The target is an SRPBCC domain-containing protein from Micrococcaceae, and the sequence used here may be a single domain of it. The binder is a nanobody (VHH) of 119 residues.

Target sequence: MTDMPLFSHAPQDKPETDAQQPNTLVRVEAIVPVDILNACEGLVDYTDLWWPRNQRLSTDPEAQLVWDENSLFEIDEQGNVYLWGHNHGSEPPLKISILLENEAFPQHIATFTFTPHGAQSTRVDIRAEAPRPNHRITSSIWRDVLQSYSTFMGNRERAQRT

Starting nanobody: QVQLQESGGGLVQAGGSLRLSCAASGSISGISILGWYRQAPGKLRELVAAILGKGKILYADSVKGRFTISRDNAKNTVYLQMNSLKAEDTAVYYCNALKFTIDYEENYWGQGTQVTVSS

Co-folded model of the target and the binder:
Amino acid sequence: MTDMPLFSHAPQDKPETDAQQPNTLVRVEAIVPVDILNACEGLVDYTDLWWPRNQRLSTDPEAQLVWDENSLFEIDEQGNVYLWGHNHGSEPPLKISILLENEAFPQHIATFTFTPHGAQSTRVDIRAEAPRPNHRITSSIWRDVLQSYSTFMGNRERAQRT
Amino acid sequence: QVQLQESGGGLVQAGGSLRLSCAASGSISGISILGWYRQAPGKLRELVAAILGKGKILYADSVKGRFTISRDNAKNTVYLQMNSLKAEDTAVYYCNALKFTIDYEENYWGQGTQVTVSS
Repeated sequence: MTDMPLFSHAPQDKPETDAQQPNTLVRVEAIVPVDILNACEGLVDYTDLWWPRNQRLSTDPEAQLVWDENSLFEIDEQGNVYLWGHNHGSEPPLKISILLENEAFPQHIATFTFTPHGAQSTRVDIRAEAPRPNHRITSSIWRDVLQSYSTFMGNRERAQRT
Repeated sequence: QVQLQESGGGLVQAGGSLRLSCAASGSISGISILGWYRQAPGKLRELVAAILGKGKILYADSVKGRFTISRDNAKNTVYLQMNSLKAEDTAVYYCNALKFTIDYEENYWGQGTQVTVSS
């Protein structure tokens, strides 16, 4: 039971273009109220708590989304494994990069970059690109990911200041 | 290359306990998913318990509170402690180690050990 929740959009009906057209590229950014180490931790250690559920591969609400050293995957209650992608040159805590692998979006690369924004804040940038202009990556998908992450990090920071 | 060998299966009365062991021929510290599956006759193989690479543990609902998975990296061994056994736990139990690498996956299965729970 596999679908493509990470890239939940219909392909655009566009005329075929020259192979030299630029890759599809999305850039989105946000500021989170934590330092770089905590921003990176929030992204990779707590991924299951914030990644939008309508973008997940498994339809099992109990499935766990897990980032290990080499990959991002889901495992459901029946033990089915849904590979999202592989680590693609990450350098924590400054950069997390994943090569996404699924039937609709082969070789999509998503890169999260963490830049200090003062002592207690971090600028988080997402750069997502695909190798051909098939237009399957949209900014709305990655804005939703970043918004969910940012909301999680903001709520967590307020809770910890009690 | 990792080879997995299960042991500890057998016949046990309902309500009893068994401890399964899975000895690995190599290090198990870098494995993405390390765990136990089971298959009863005529059924699909199903997850029993797993340890994920960062230490998170998953259990099937049917065994929560009764089974405990653990590992000993020094002995390259994963264990399944099975308490309060029921007839429905009767199955062949398989050890599994799955490692994702940059270029491919390595998926290792043991040969299985029979667990039979009599009422």

The site lies mainly on the target's strands, where V66, F73, I75, V81 and L83 offer a hydrophobic surface, with Q64, S71, G79 and H86 nearby. Around it sit acidic residues: D45 and D48 in a helical region, D76 on a strand, and E62, D68 and E77 in loops. Numbering runs sequentially along each chain and follows no antibody scheme. Nothing here is measured: the structures are computed, and every verdict on binding rests on how a predicted interface is rated.

In the starting model, the nanobody's I33, L52, L58, L98 and F100 cover the hydrophobic surface, while framework residues Y37 and L47 lie against target G79. Binder S32 hydrogen bonds to target D68, binder K54 forms a salt bridge with target D45, and binder K56 hydrogen bonds to target Q64. Each round makes one or more swaps in the best design so far, called the reference, and is judged against it.

## Round 1: L58M

The predicted effect of L58M, in CDR2, is positive. The leucine rests on the target's Q64 and I75, and methionine keeps both while also reaching D76. A longer, unbranched side chain may simply follow this edge of the hydrophobic surface better. The neighbouring lysines adjust as well: binder K56 gains a salt bridge with target D48, and binder K54 gives up a hydrogen bond to the backbone of target W67. The benefit could therefore be partly indirect. The L58M design becomes the reference.

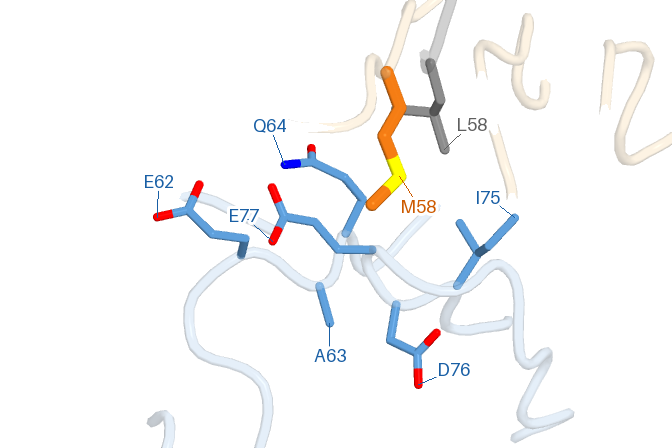
L58M is shown with target Q64, I75, D76 and E77, with the old side chain in gray, the new one in orange and the target's residues in blue. Dashes in these pictures mark polar contacts in a single prediction; some don't hold up in repeat predictions, and the text doesn't count them.

## Round 2: Y59R

Y59R, at the next position along CDR2, has a neutral predicted effect. Neither tyrosine nor arginine makes a lasting contact with the target. Extra positive charge might seem useful beside an acidic site, but this arginine finds no partner, which probably explains why so little changes. The reference keeps Y59.

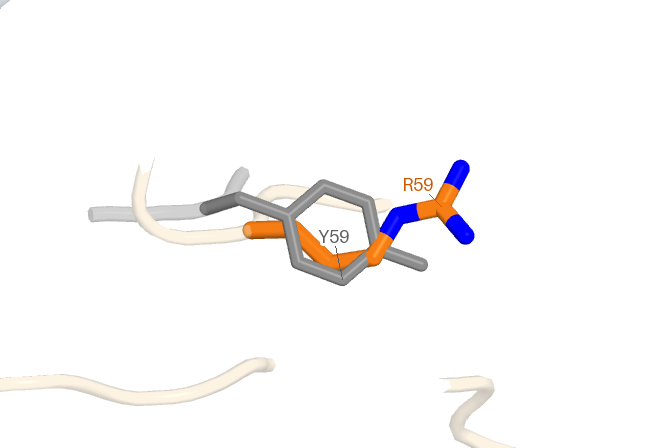
Y59R is shown in close-up, with no target residue near enough to be drawn.

## Round 3: I33L/L52W

For I33L/L52W the predicted effect is strongly negative, and the nanobody can no longer be placed reliably on the target. In the reference, I33 of CDR1 sits on target F73, I75 and V81, and L52 of CDR2 sits on target V66 and I75. Leucine moves the branch point of the first side chain, while tryptophan greatly enlarges the second. Either could upset a close fit, and this round cannot separate them. Both swaps are dropped.

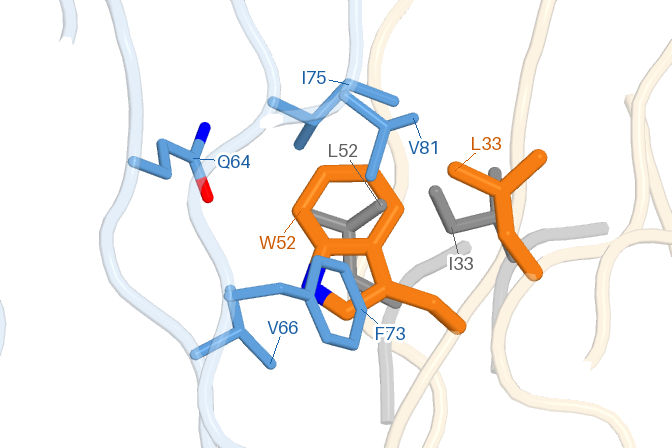
I33L and L52W are shown with target Q64, V66, F73, I75 and V81.

## Round 4: G53M/L98I

G53M/L98I has a large negative predicted effect. Binder G53, in CDR2, only grazes the target's V66, W67, D68 and F73. Methionine in its place presses against D68, putting a nonpolar group beside a carboxylate, and it also removes glycine's backbone freedom. In CDR3, L98 lies firmly on target V81, whereas isoleucine hardly reaches it. The salt bridge from binder K56 to target D48 disappears too. Crowding at one position and looser packing at the other are both plausible causes, so neither swap can be blamed alone. The reference is unchanged.

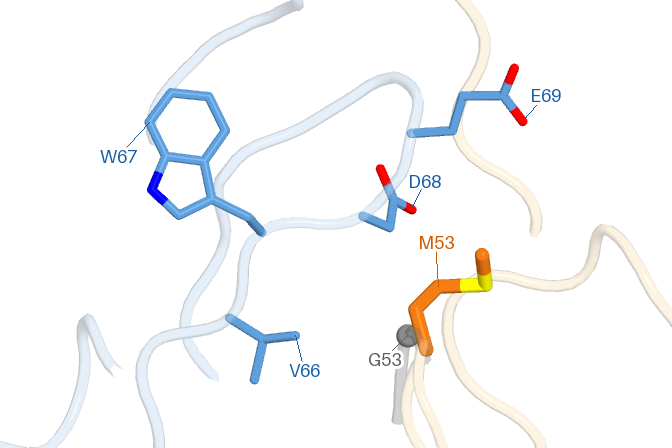
G53M is shown with target V66, W67, D68 and E69.

## Round 5: Y59W/F100H

With Y59W/F100H, the predicted effect is sharply negative, and the model settles on no dependable binding arrangement. Binder Y59 has no stable contact to lose, but F100 in CDR3 spreads across the target's S71, F73, V81 and L83. Histidine keeps a ring there, though a smaller and more polar one that should suit this nonpolar surface less well. That makes F100H the likelier cause, although a contribution from the tryptophan cannot be excluded. Neither swap is kept.

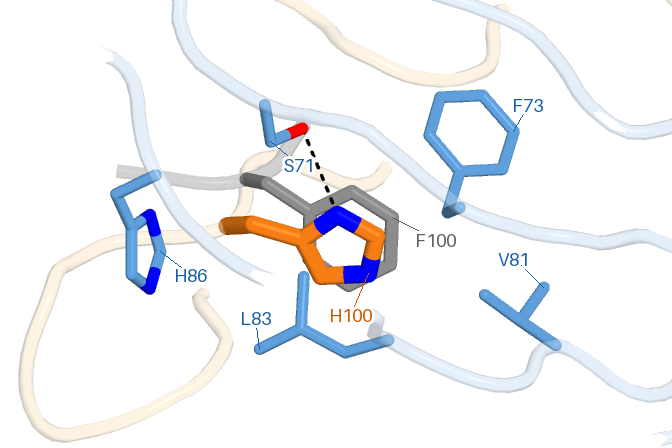
F100H is shown with target S71, F73, V81, L83 and H86.

## Round 6: F100M

On its own, F100M gives a strongly negative predicted effect. Methionine still lies on target F73 and V81, and a backbone hydrogen bond to target S71 appears, but the phenylalanine's packing against S71 and L83 is gone. Hydrophobic character alone seems insufficient here. A broad, rigid ring probably covers the patch in a way that a thin, flexible chain cannot, and the new hydrogen bond does not make up the difference. F100 stays.

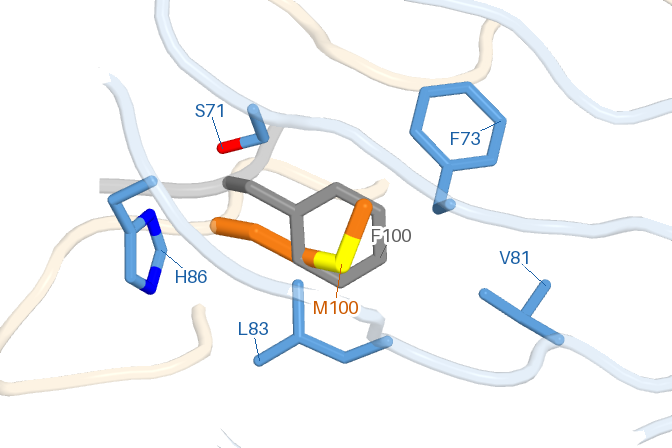
F100M is shown with target S71, F73, V81, L83 and H86.

## Round 7: I57L/T101S

The pair I57L/T101S has a positive predicted effect. In CDR2, I57 makes no persistent contact, and leucine just brushes target Q64. In CDR3, threonine and serine both have only marginal contact with target H86. The clearest difference is next door, where binder K56 now packs against target Q64. Both swaps remove a branch close to the backbone, which might let the loops settle more comfortably, but the contacts say little and neither swap can take the credit alone. Both join L58M in the new reference.

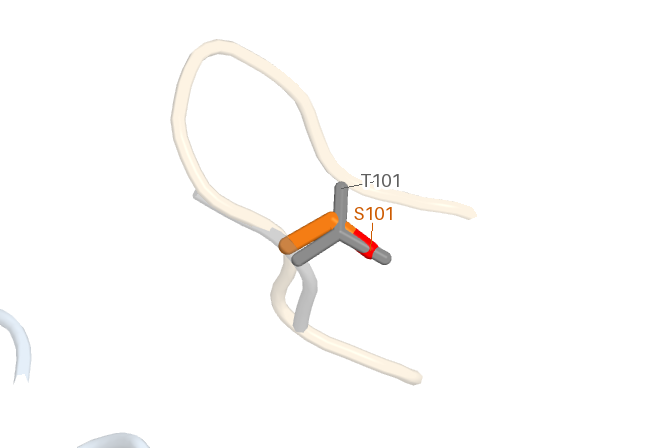
T101S is shown in close-up, with no target residue close enough to appear.

## Round 8: S32D

S32D, in CDR1, is strongly negative in its predicted effect, leaving no trustworthy model of the complex. The serine hydrogen bonds to target D68 and rests against target F73. Aspartate would replace a hydrogen bond donor with a negative charge, facing another carboxylate and next to a nonpolar ring. Repulsion and the loss of that bond are the likely explanation. The reference retains S32.

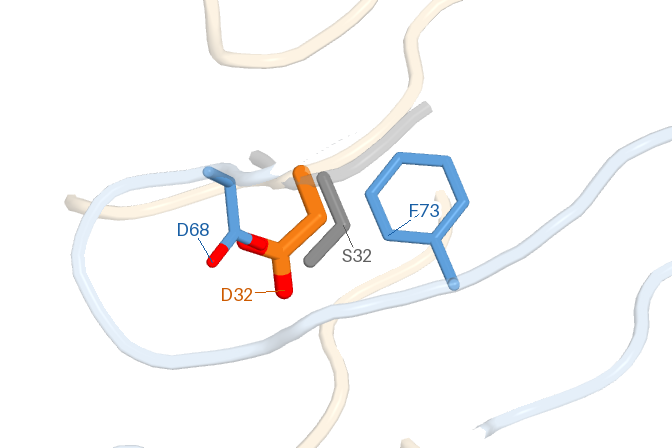
S32D is shown with target D68 and F73, with the variant laid onto the earlier design's pose.

## Round 9: S32K/F100I

The predicted effect of S32K/F100I is heavily negative, and the nanobody's position on the target becomes uncertain. Lysine could in principle pair with target D68, but it is much longer than the serine that fits between D68 and F73. Isoleucine, meanwhile, removes the ring that spans target S71, F73, V81 and L83. Since F100M is already very costly by itself, losing the ring may be enough to explain this result, and the round says little about lysine at position 32. Both swaps are discarded.

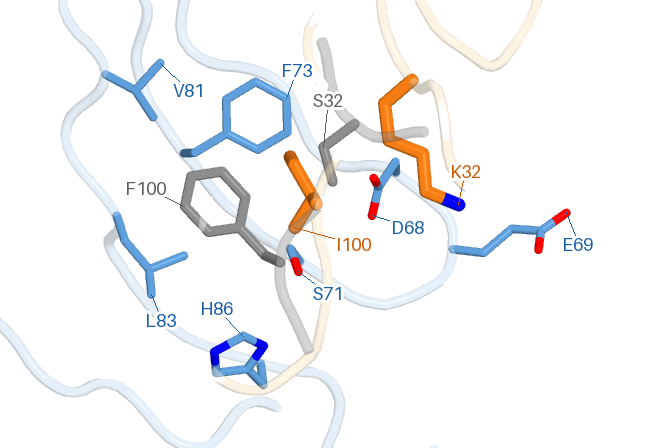
S32K and F100I are shown with target D68, S71, F73, V81 and L83.

## Round 10: K99F

For K99F, in CDR3, the predicted effect is negative. Neither side chain holds a contact with the target, so the contacts do not explain the decline. Position 99 lies between binder L98 and F100, and a change there might disturb how the loop presents them. Losing a positive charge near an acidic site is another possibility. K99 remains in the reference.

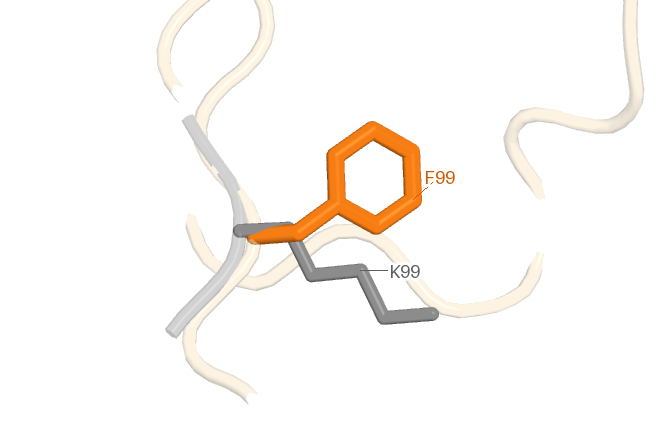
K99F is shown in close-up, with no target residue within drawing range.

## Round 11: I31M

I31M, in CDR1, produces a positive predicted effect. Neither isoleucine nor methionine touches the target consistently, and the changes elsewhere are all losses of packing: binder I33 from target I75, binder K56 from target Q64, and binder M58 from target E77, which it touches in the reference. These contacts do not account for the gain. An influence on the shape of the loop just before binder S32 and I33 is conceivable but unproven. I31M is carried forward into the new reference.

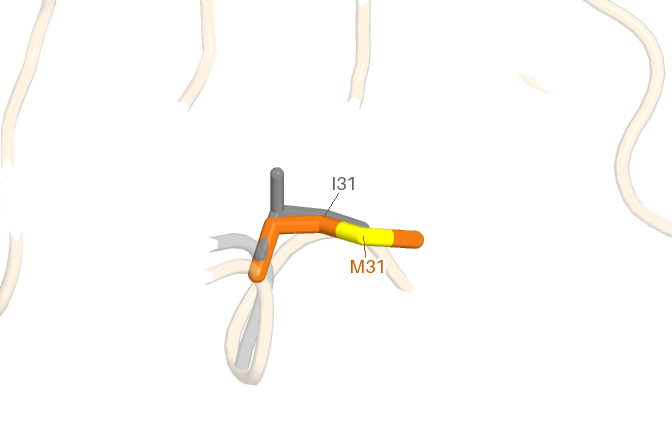
I31M is shown in close-up, with no target residue near enough to be included.

## Round 12: G30D

The predicted effect of G30D, also in CDR1, is negligible. Position 30 stays clear of the target with either residue, although binder I102 picks up packing against target H86. The contrast with S32D is useful: an aspartate appears tolerable where it has no target contact, and costly two residues along, where it would face target D68. With no clear gain, the reference keeps G30.

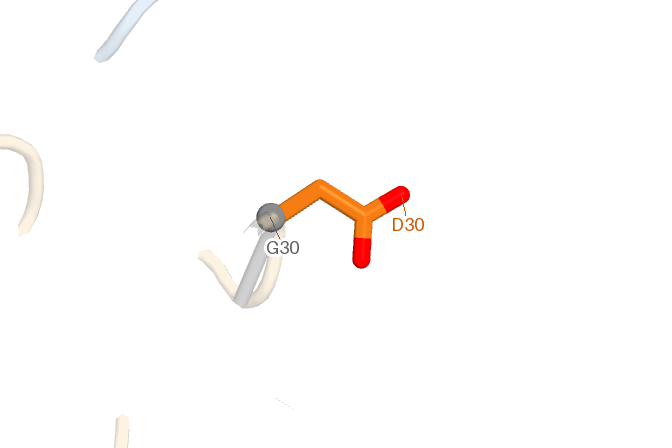
G30D is shown in close-up, with no target residue lying close enough to be drawn.

## Round 13: M58K

M58K comes out neutral in its predicted effect. Lysine preserves the methionine's packing on target Q64, I75 and D76, and adds a salt bridge with target E77 and a hydrogen bond to the backbone of target E62. Its long, unbranched stem seems to do the same job as methionine. The new polar bonds may gain no more than it costs to strip water from the charged groups and restrain a flexible side chain. M58 stays in the reference.

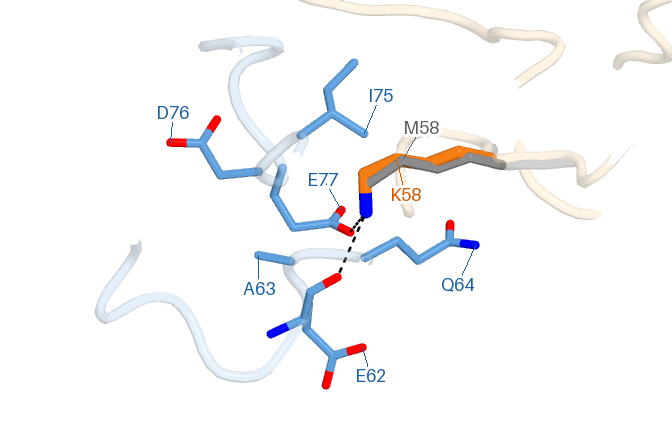
M58K is shown with target E62, Q64, I75, D76 and E77.

## Round 14: L52F

A large negative predicted effect follows from L52F. In the current reference, the leucine packs against target Q64, V66 and I75. Phenylalanine keeps V66 and I75 but exchanges Q64 for F73, while binder S32 loses its own packing on F73. The ring appears to intrude on space that CDR1 uses. This fits the result with L52W in round 3, although that swap is not tested alone. L52 is retained.

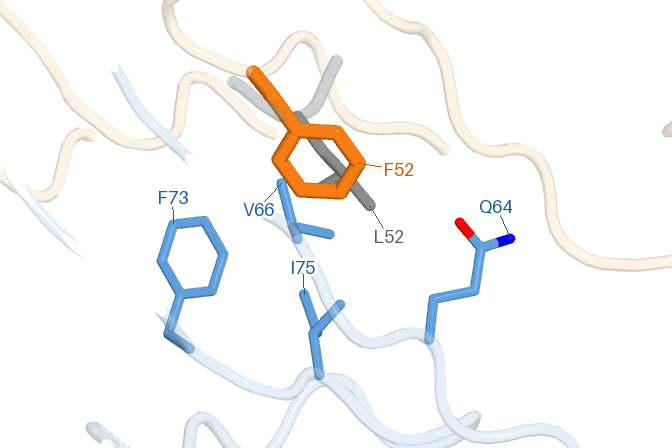
L52F is shown with target Q64, V66, F73 and I75.

## Round 15: I33F

I33F has a strongly negative predicted effect, and no convincing placement of the nanobody emerges. The isoleucine sits on target F73 and V81, in the middle of the hydrophobic surface. Phenylalanine is also nonpolar, but it is larger and flatter, and probably cannot fit without pushing the partners apart. Together with round 3, this suggests that shape matters at position 33. The swap is not adopted.

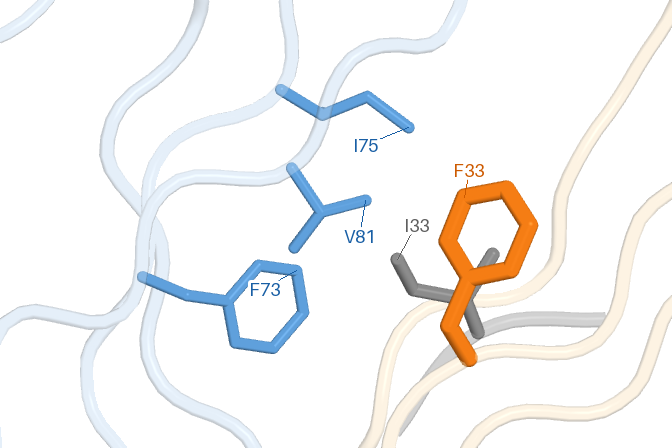
I33F is shown with target F73, I75 and V81.

## The resulting design

The best design overall is the reference from round 11, which carries I31M/I57L/L58M/T101S. Relative to the start, the combined predicted effect is strongly positive, and the interface is modelled with confidence.

Final nanobody: QVQLQESGGGLVQAGGSLRLSCAASGSISGMSILGWYRQAPGKLRELVAAILGKGKLMYADSVKGRFTISRDNAKNTVYLQMNSLKAEDTAVYYCNALKFSIDYEENYWGQGTQVTVSS

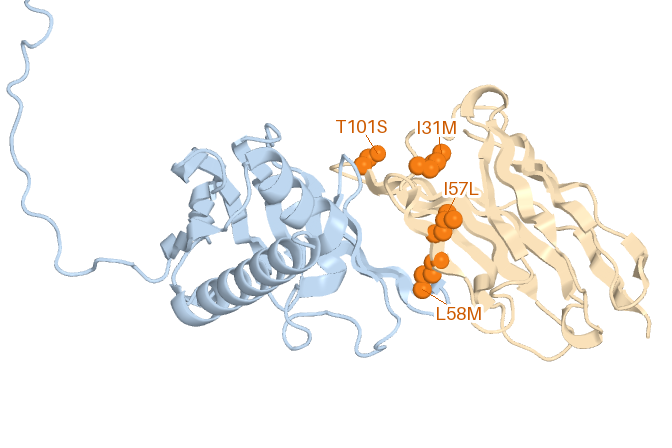
The whole final complex is shown with the target in pale blue, the binder in pale orange and the side chains that differ from the start as orange spheres.

## What this target wants

The predictions favor a closely fitted hydrophobic centre. Binder F100 supplies a broad aromatic ring for target S71, F73, V81 and L83. Binder I33 and L52 supply medium-sized aliphatic side chains, the first for target F73 and V81 and the second for target Q64, V66 and I75. Binder S32 adds a small hydrogen bond donor for target D68. Binder L98, on target V81, and the compact G53 are also best left alone, though they are only tested together.

At the rim, the predictions favor a long, unbranched side chain at binder position 58, with methionine and lysine about equal. Binder K54 and K56 pair with target D45 and D48, and framework Y37 and L47 lie against target G79, but none of these is varied. Also untested is binder D61, which remains near the like charge of target E77.

The changes to avoid, on this computed evidence, are aromatic bulk at binder positions 33 and 52, a negative charge at 32, loss of the phenylalanine at 100, and phenylalanine in place of K99. Extra contacts do not guarantee better predicted binding, and the gains come from modest swaps at the edge of the interface or just outside it, with the central side chains preserved.